Q: The target is a type II toxin-antitoxin system mRNA interferase toxin of the RelE/StbE family, from the Parcubacteria group.

Target sequence: MKSILLHKHFEKRYSKLSKKIREAFKIRKNLFLEDMHSPTLGTHALNGKYKGYQSFNVTGNIRVVYKEEKEDIFLFVDIGTHPELYS

Starting minibinder: MKEAVEYFTGRYQEFKKQFLALASRKGKQTRAITAAEELAARMDEMAAELYRMVEEGASDDEIEAALQELADSMLNFYDLILEIEEE

Co-folded model of the target and the binder:
């Protein structure tokens, strides 16, 4: 089934998020594991430095940036608002 | 799958080292520290089972499921570390 790896960069950004947003991430991560194609995730491809990556929505304007490393293995590399992701 | 198991268990050992240093600095036994110790004991068991599964030639699907369980526990453990830092 699906497995999620967390990149060290993701962990660093994650540690600076509020507890409310970290809890929201856990809920959205579970939805991603259950049905990564759910339209409620708002998944879309990214451009610029993250060309080749996708993102899904956590809450408000916070998104997770990820890519599939191997079949069913996903690397989460970043989390934040659009300005934070592209800064 | 051996590489994935080594990656996850290595990351867990890094978090465990961080937790132990933090708990030592606090000098008190709080609920968050107790919860983190209990979860670490369970993650030690998960890591040992993963190594046995690799050695015994378990299927990739079985190993991936066990890795997902460890990864979920590691995220909860990291949140406990962040909570302890705030105390």
């Amino acid at each position: 089934m699906k497995s999620i790896l967390l990149h060290k960069h993701f962990e660093k950004r994650y540690s600076k998020l509020s507890k409310k947003i970290r809890e929201a991430f856990k809920i959205r991560k579970n939805l991603f594991l259950e049905d990564m194609h759910s339209p409620t995730l708002g998944t879309h491809a990214l451009n610029g430095k993250y060309k080749g990556y996708q993102s899904f929505n956590v809450t408000g304007n916070i998104r997770v940036v990820y890519k599939e490393e191997k079949e069913d293995i996903f690397l989460f590399v970043d989390i934040g608002t659009h300005p934070e992701l592209y800064s | 799958m051996k590489e994935a198991v080594e990656y996850f268990t290595g990351r867990y050992q890094e978090f465990k080292k961080q937790f132990l240093a933090l708990a030592s600095r606090k000098g008190k036994q709080t609920r968050a520290i107790t919860a983190a110790e209990e979860l670490a004991a369970r993650m030690d068991e998960m890591a040992a089972e993963l190594y046995r599964m690799v050695e015994e030639g378990a299927s990739d699907d079985e190993i991936e499921a066990a890795l997902q369980e460890l990864a979920d526990s590691m995220l909860n453990f990291y949140d406990l570390i962040l909570e302890i830092e705030e105390e």

A: All structures and binding changes here are computational predictions, not experimental observations.

Q: Is the binder substitution p.Gln68Met neutral for binding?

A: No, it is predicted to be detrimental. Gln68, on helix 3, rests against target Leu33. Methionine might seem a good partner for leucine, but the mutant cannot be placed reliably, so the cause is unclear.

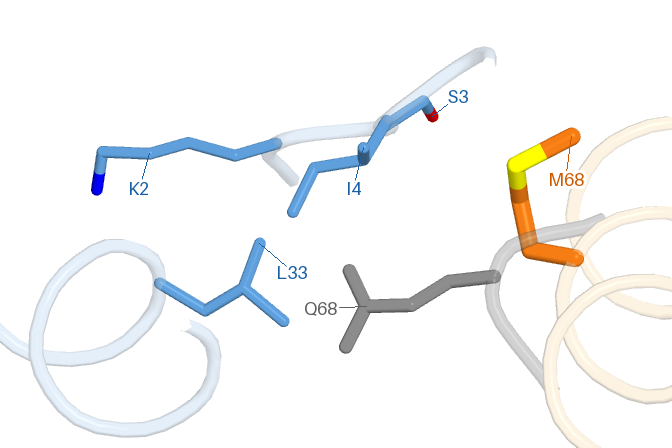
p.Gln68Met near target Ile4 and Leu33, with the old side chain gray, the new one orange and target residues blue. These views use one predicted model apiece and draw its polar contacts as dashes; some don't hold up in repeat predictions, and the text doesn't count them.

Q: What does p.Asn76His do to affinity?

A: It reduces predicted affinity. Asn76, on helix 3, hydrogen-bonds to target Lys26. A bulkier ring may not reproduce that bond, though the mutant's pose is too uncertain to tell.

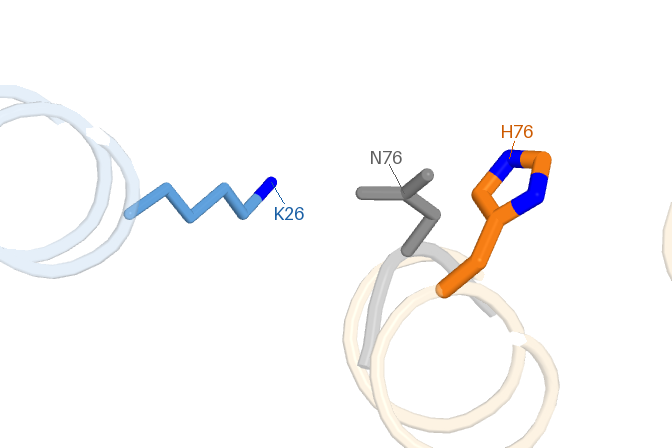
p.Asn76His beside target Lys26.

Q: Is p.Phe8Tyr worth pursuing?

A: Not for binding, which is modelled as about unchanged. On helix 1, either ring lies against target Leu5. Tyrosine adds a hydrogen bond to the backbone of target Ile4, without evident benefit.

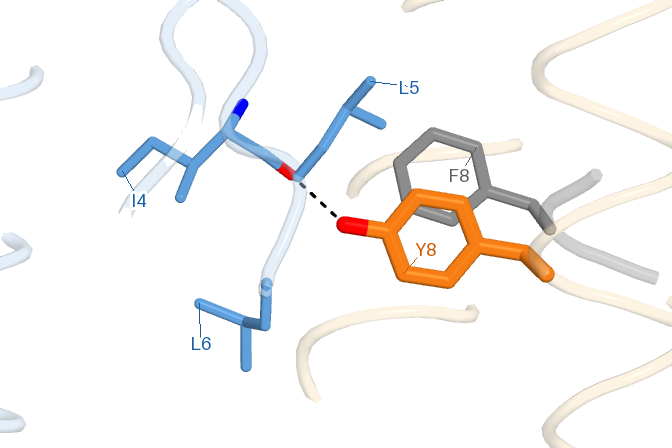
p.Phe8Tyr with target Ile4, Leu5 and Leu6.

Q: Would p.Asp61Phe be preferred over the working design?

A: No, neither is expected to bind better. Asp61, on helix 3, only grazes target Met1. Phenylalanine makes fuller contact, but covering a potentially mobile chain end may be worth little.

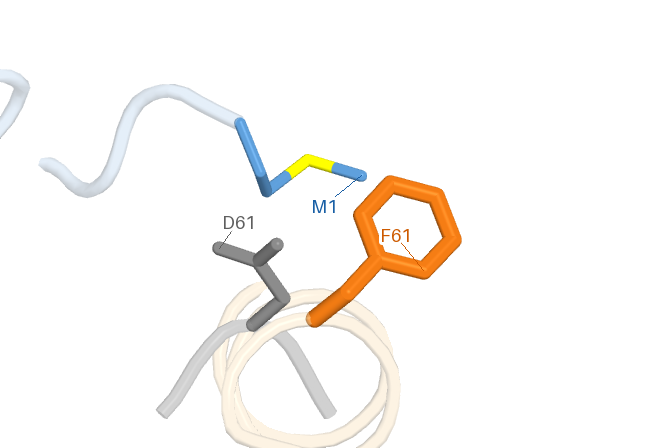
p.Asp61Phe beside target Met1.

Q: Is p.Gln18Glu a neutral change?

A: Yes, the prediction is essentially neutral. Neither side chain at this helix 1 position keeps contact with the target, so the added charge has no obvious partner.

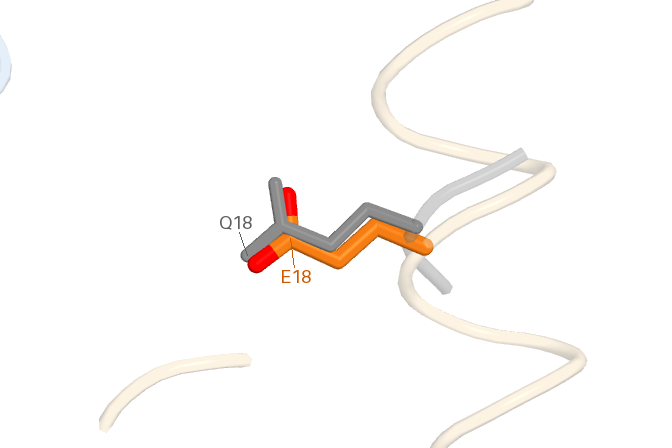
p.Gln18Glu, with no target residue near enough to draw.

Q: How does p.Asp79Gly affect affinity?

A: Computed affinity falls. Asp79, on helix 3, hydrogen-bonds to target Tyr14 and forms salt bridges with target Arg22 and Lys26, despite the like charge of target Glu23 nearby. The mutant has no trustworthy pose, but losing the carboxylate is a likely cause, and glycine can also destabilize a helix.

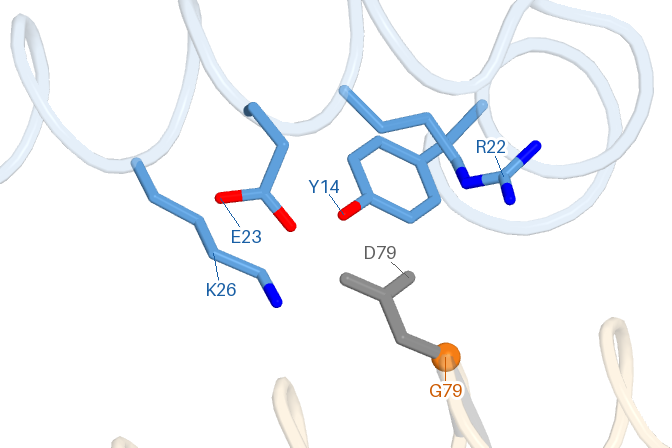
p.Asp79Gly overlaid on the earlier design's pose, with target Tyr14, Arg22, Glu23 and Lys26.

Q: Does p.Glu64Lys merit pursuing?

A: Yes, it is predicted to bind far better and becomes the working design. Glu64, on helix 3, hardly reaches target Met1 and Ser3. Lys64 lies along target Met1, hydrogen-bonds to the backbone of target Glu71 and uses its own backbone to bond with target Ser3. Binder Met1 also meets target Ile73, and binder Phe8 meets target Ile4. A positive charge plausibly suits the target's acidic Glu71 and Asp72 loop.

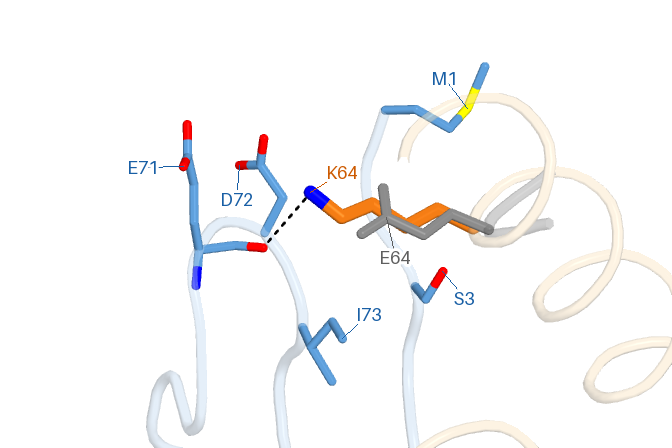
p.Glu64Lys among target Met1, Ser3, Glu71, Asp72 and Ile73.

Q: Would p.Gln68Tyr engage the target better than this working design?

A: No, the working design is predicted to bind better. Here Gln68 touches target Leu33 and hydrogen-bonds to the backbone of target Ile4. Tyrosine reaches target Met1 and Ser3, and salt bridges appear elsewhere, but the Ile4 bond goes, as does binder Tyr7's bond to the backbone of target Leu6. Since methionine also fares worse, the glutamine amide seems valuable.

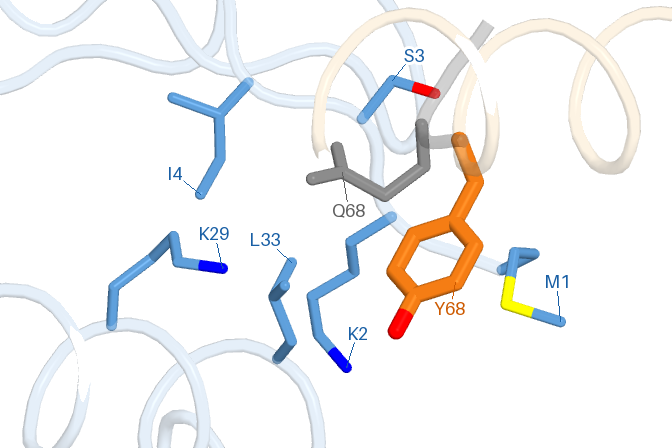
p.Gln68Tyr with target Met1, Ser3, Ile4 and Leu33.

Q: Is binder p.Asp72Arg neutral as far as binding goes?

A: No, it is computed to be strongly detrimental. This helix 3 aspartate forms a salt bridge with target Lys29, whereas arginine, presumably repelled, finds no lasting contact. Binder Gln68 also loses its bond to target Ile4.

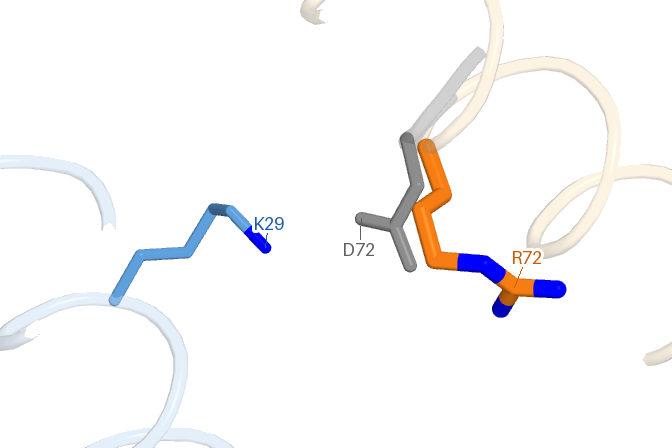
p.Asp72Arg near target Lys29.

Q: What does p.Asp72Trp do to affinity?

A: It sharply reduces modelled affinity. Tryptophan leans on target Lys29 but cannot pair with its charge, and binder Tyr7, Phe8 and Lys64 lose contacts. Together, the substitutions here suggest a need for negative charge.

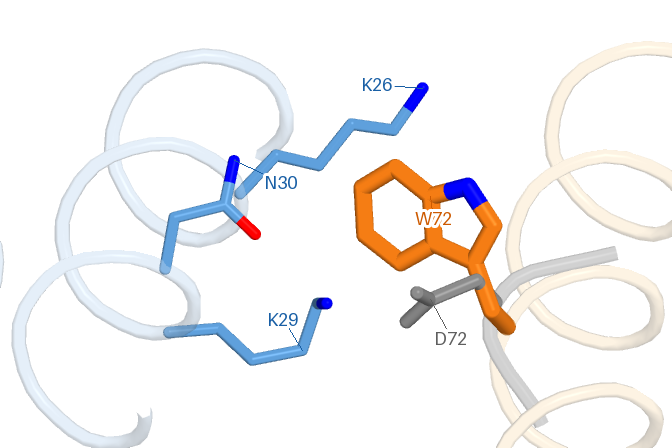
p.Asp72Trp with target Lys26, Lys29 and Asn30.

Q: Is the p.Tyr7His mutant worth taking further?

A: Not for binding, where the prediction hardly moves. This helix 1 position still touches target Leu5 but loses its hydrogen bond to the backbone of target Leu6, so that bond alone seems dispensable. Tyr7 stays.

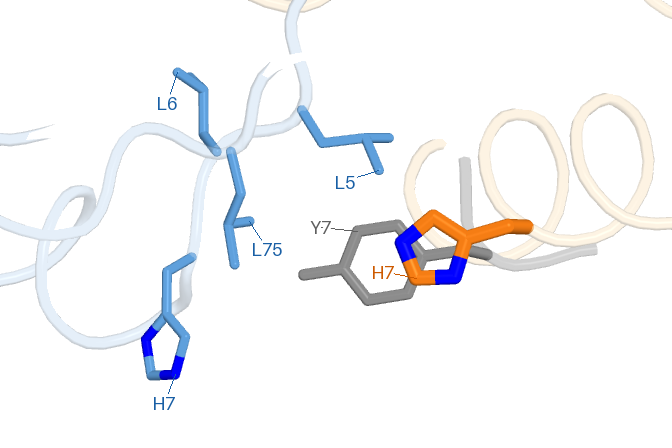
p.Tyr7His beside target Leu5 and Leu6.

Q: Would p.Tyr78Ile be preferred over the working design?

A: Yes, it is expected to bind far better and is carried forward. Tyr78, on helix 3, contacts target Glu11, Tyr14 and Ser15, while isoleucine touches only Tyr14. Elsewhere, binder Tyr7 settles against target Leu6, binder Lys64 trades its bond with target Ser3 for packing, and binder Phe8 draws away from target Ile4 and Leu5. A compact hydrophobic side chain may seat the helices better, but the contacts alone don't explain so large a gain.

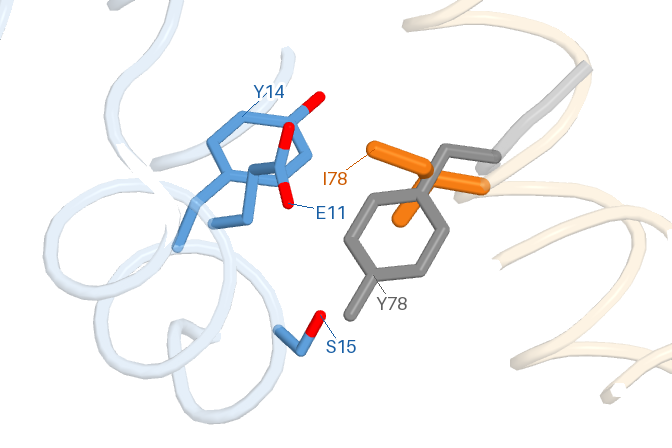
p.Tyr78Ile facing target Glu11, Tyr14 and Ser15.

Q: Is p.Leu82Tyr a neutral substitution?

A: No, predicted binding is much worse. Leu82, on helix 3, sits against target Ser15 and Arg22, and tyrosine keeps only Ser15. The ring may fit poorly beside that arginine, which also partners binder Asp79.

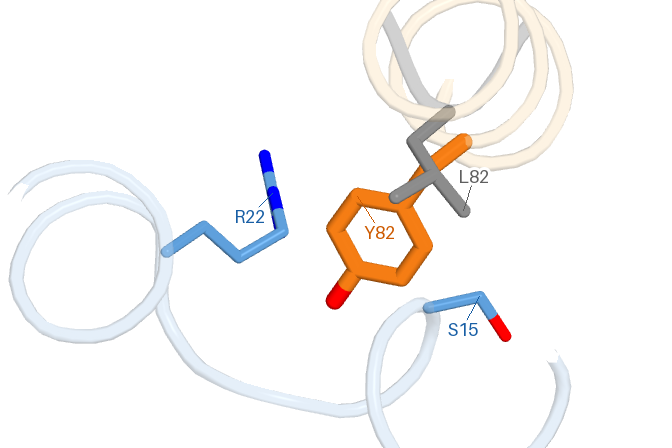
p.Leu82Tyr with target Ser15 and Arg22.

Q: What happens to affinity with p.Leu67Phe?

A: It is predicted to drop. Leu67, on helix 3, touches target Leu5. Phenylalanine also reaches target Ser3, but binder Lys64 loses its packing there and binder Asp61 leaves target Met1. The ring may displace its neighbors.

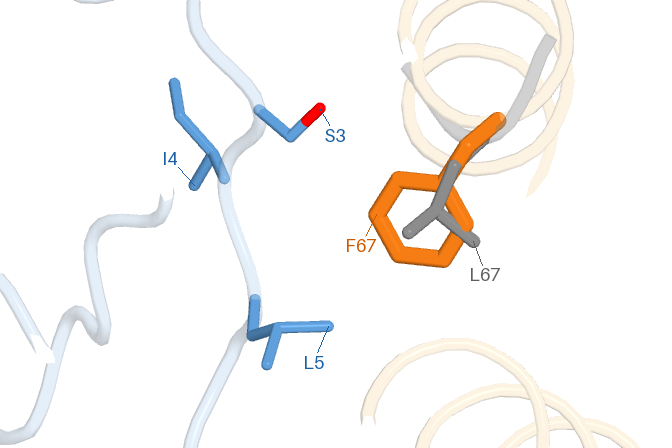
p.Leu67Phe alongside target Ser3, Ile4 and Leu5.

Q: Is p.Asp79Tyr worth pursuing for binding?

A: No, it is modelled to bind far worse. No dependable pose emerges, but tyrosine cannot replace aspartate's salt bridges to target Arg22 and Lys26. With glycine also unfavorable, charge probably matters here.

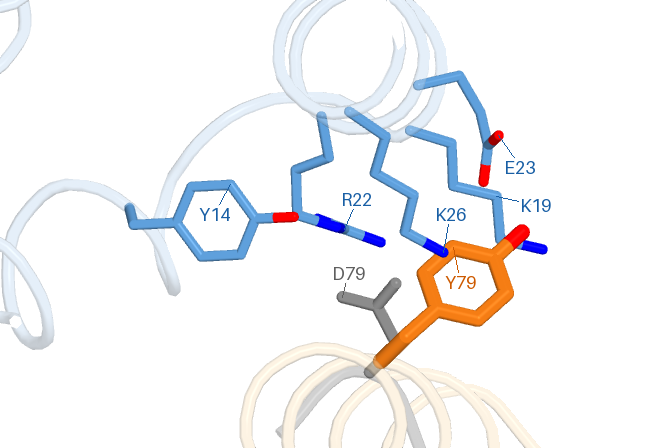
p.Asp79Tyr near target Tyr14, Arg22, Glu23 and Lys26.

Q: Would p.Arg11Lys be chosen over the working design?

A: No, the working design is predicted to bind far better. Arg11, on helix 1, forms a salt bridge with target Glu11 and lies against target Lys8. Lysine keeps the bridge but loses Lys8, and binder Tyr7, Asp61 and Lys64 shed packing contacts. Arginine's reach and flat guanidinium group apparently offer more than charge.

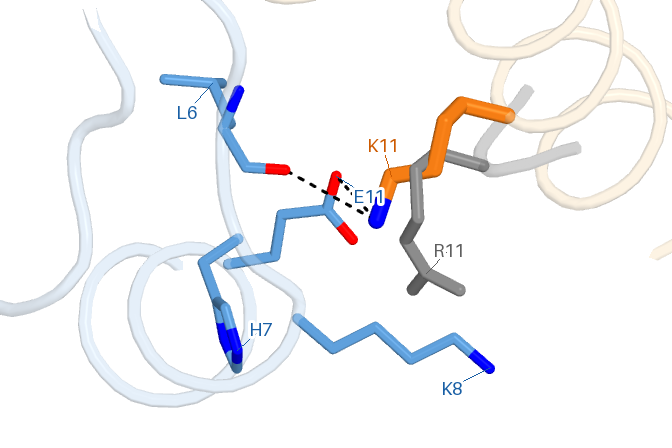
p.Arg11Lys with target Lys8 and Glu11.

Q: Is p.Phe8Gln neutral for binding?

A: No, it is predicted to be beneficial, and it is kept. In the working design, Phe8 only brushes target Leu5. Glutamine rests on that leucine and hydrogen-bonds to the backbones of target Ile4 and Leu6. Binder Ala4, Gln68 and Met74 gain packing on the same strand, though binder Leu75 leaves target Lys26. An amide can donate and accept hydrogen bonds at separate atoms, which may suit a strand edge better than tyrosine's hydroxyl, although that mutant has a different background.

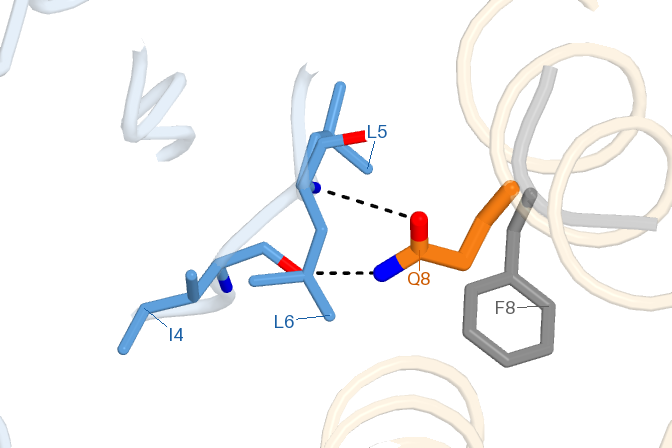
p.Phe8Gln beside target Ile4, Leu5 and Leu6.

Q: Which design comes out best overall?

A: The one carrying p.Phe8Gln + p.Glu64Lys + p.Tyr78Ile. It is predicted to bind far better than the start, with a confidently modelled interface.

Its sequence: MKEAVEYQTGRYQEFKKQFLALASRKGKQTRAITAAEELAARMDEMAAELYRMVEEGASDDEIKAALQELADSMLNFIDLILEIEEE

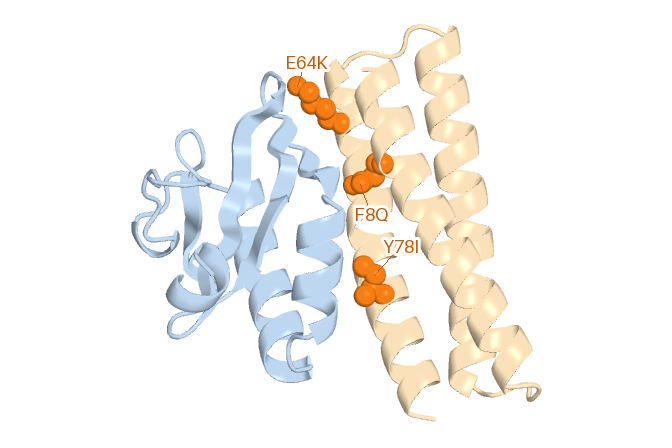
The whole final complex, with the target pale blue, the binder pale orange and side chains that differ from the start as orange spheres.

Q: What does this target want from a binder?

A: Along the target's strand from Ser3 to Leu6, the predictions favor backbone-bonding amides at binder positions 8 and 68, with leucine at 67 and either tyrosine or histidine at 7. Lysine at 64 reaches the target's neighboring acidic loop.

On the target's helical surface, they favor binder Arg11 against target Glu11, and binder Asp72, Asn76 and Asp79 facing the basic patch of target Arg22, Lys26 and Lys29. Aliphatic binder residues Leu75, Ile78 and Leu82 supply packing around target Tyr14 and Ser15.

They disfavor removing the binder's acids at 72 and 79, replacing its amides at 68 and 76, shortening Arg11 to lysine, and placing large aromatic rings at 67, 78 or 82.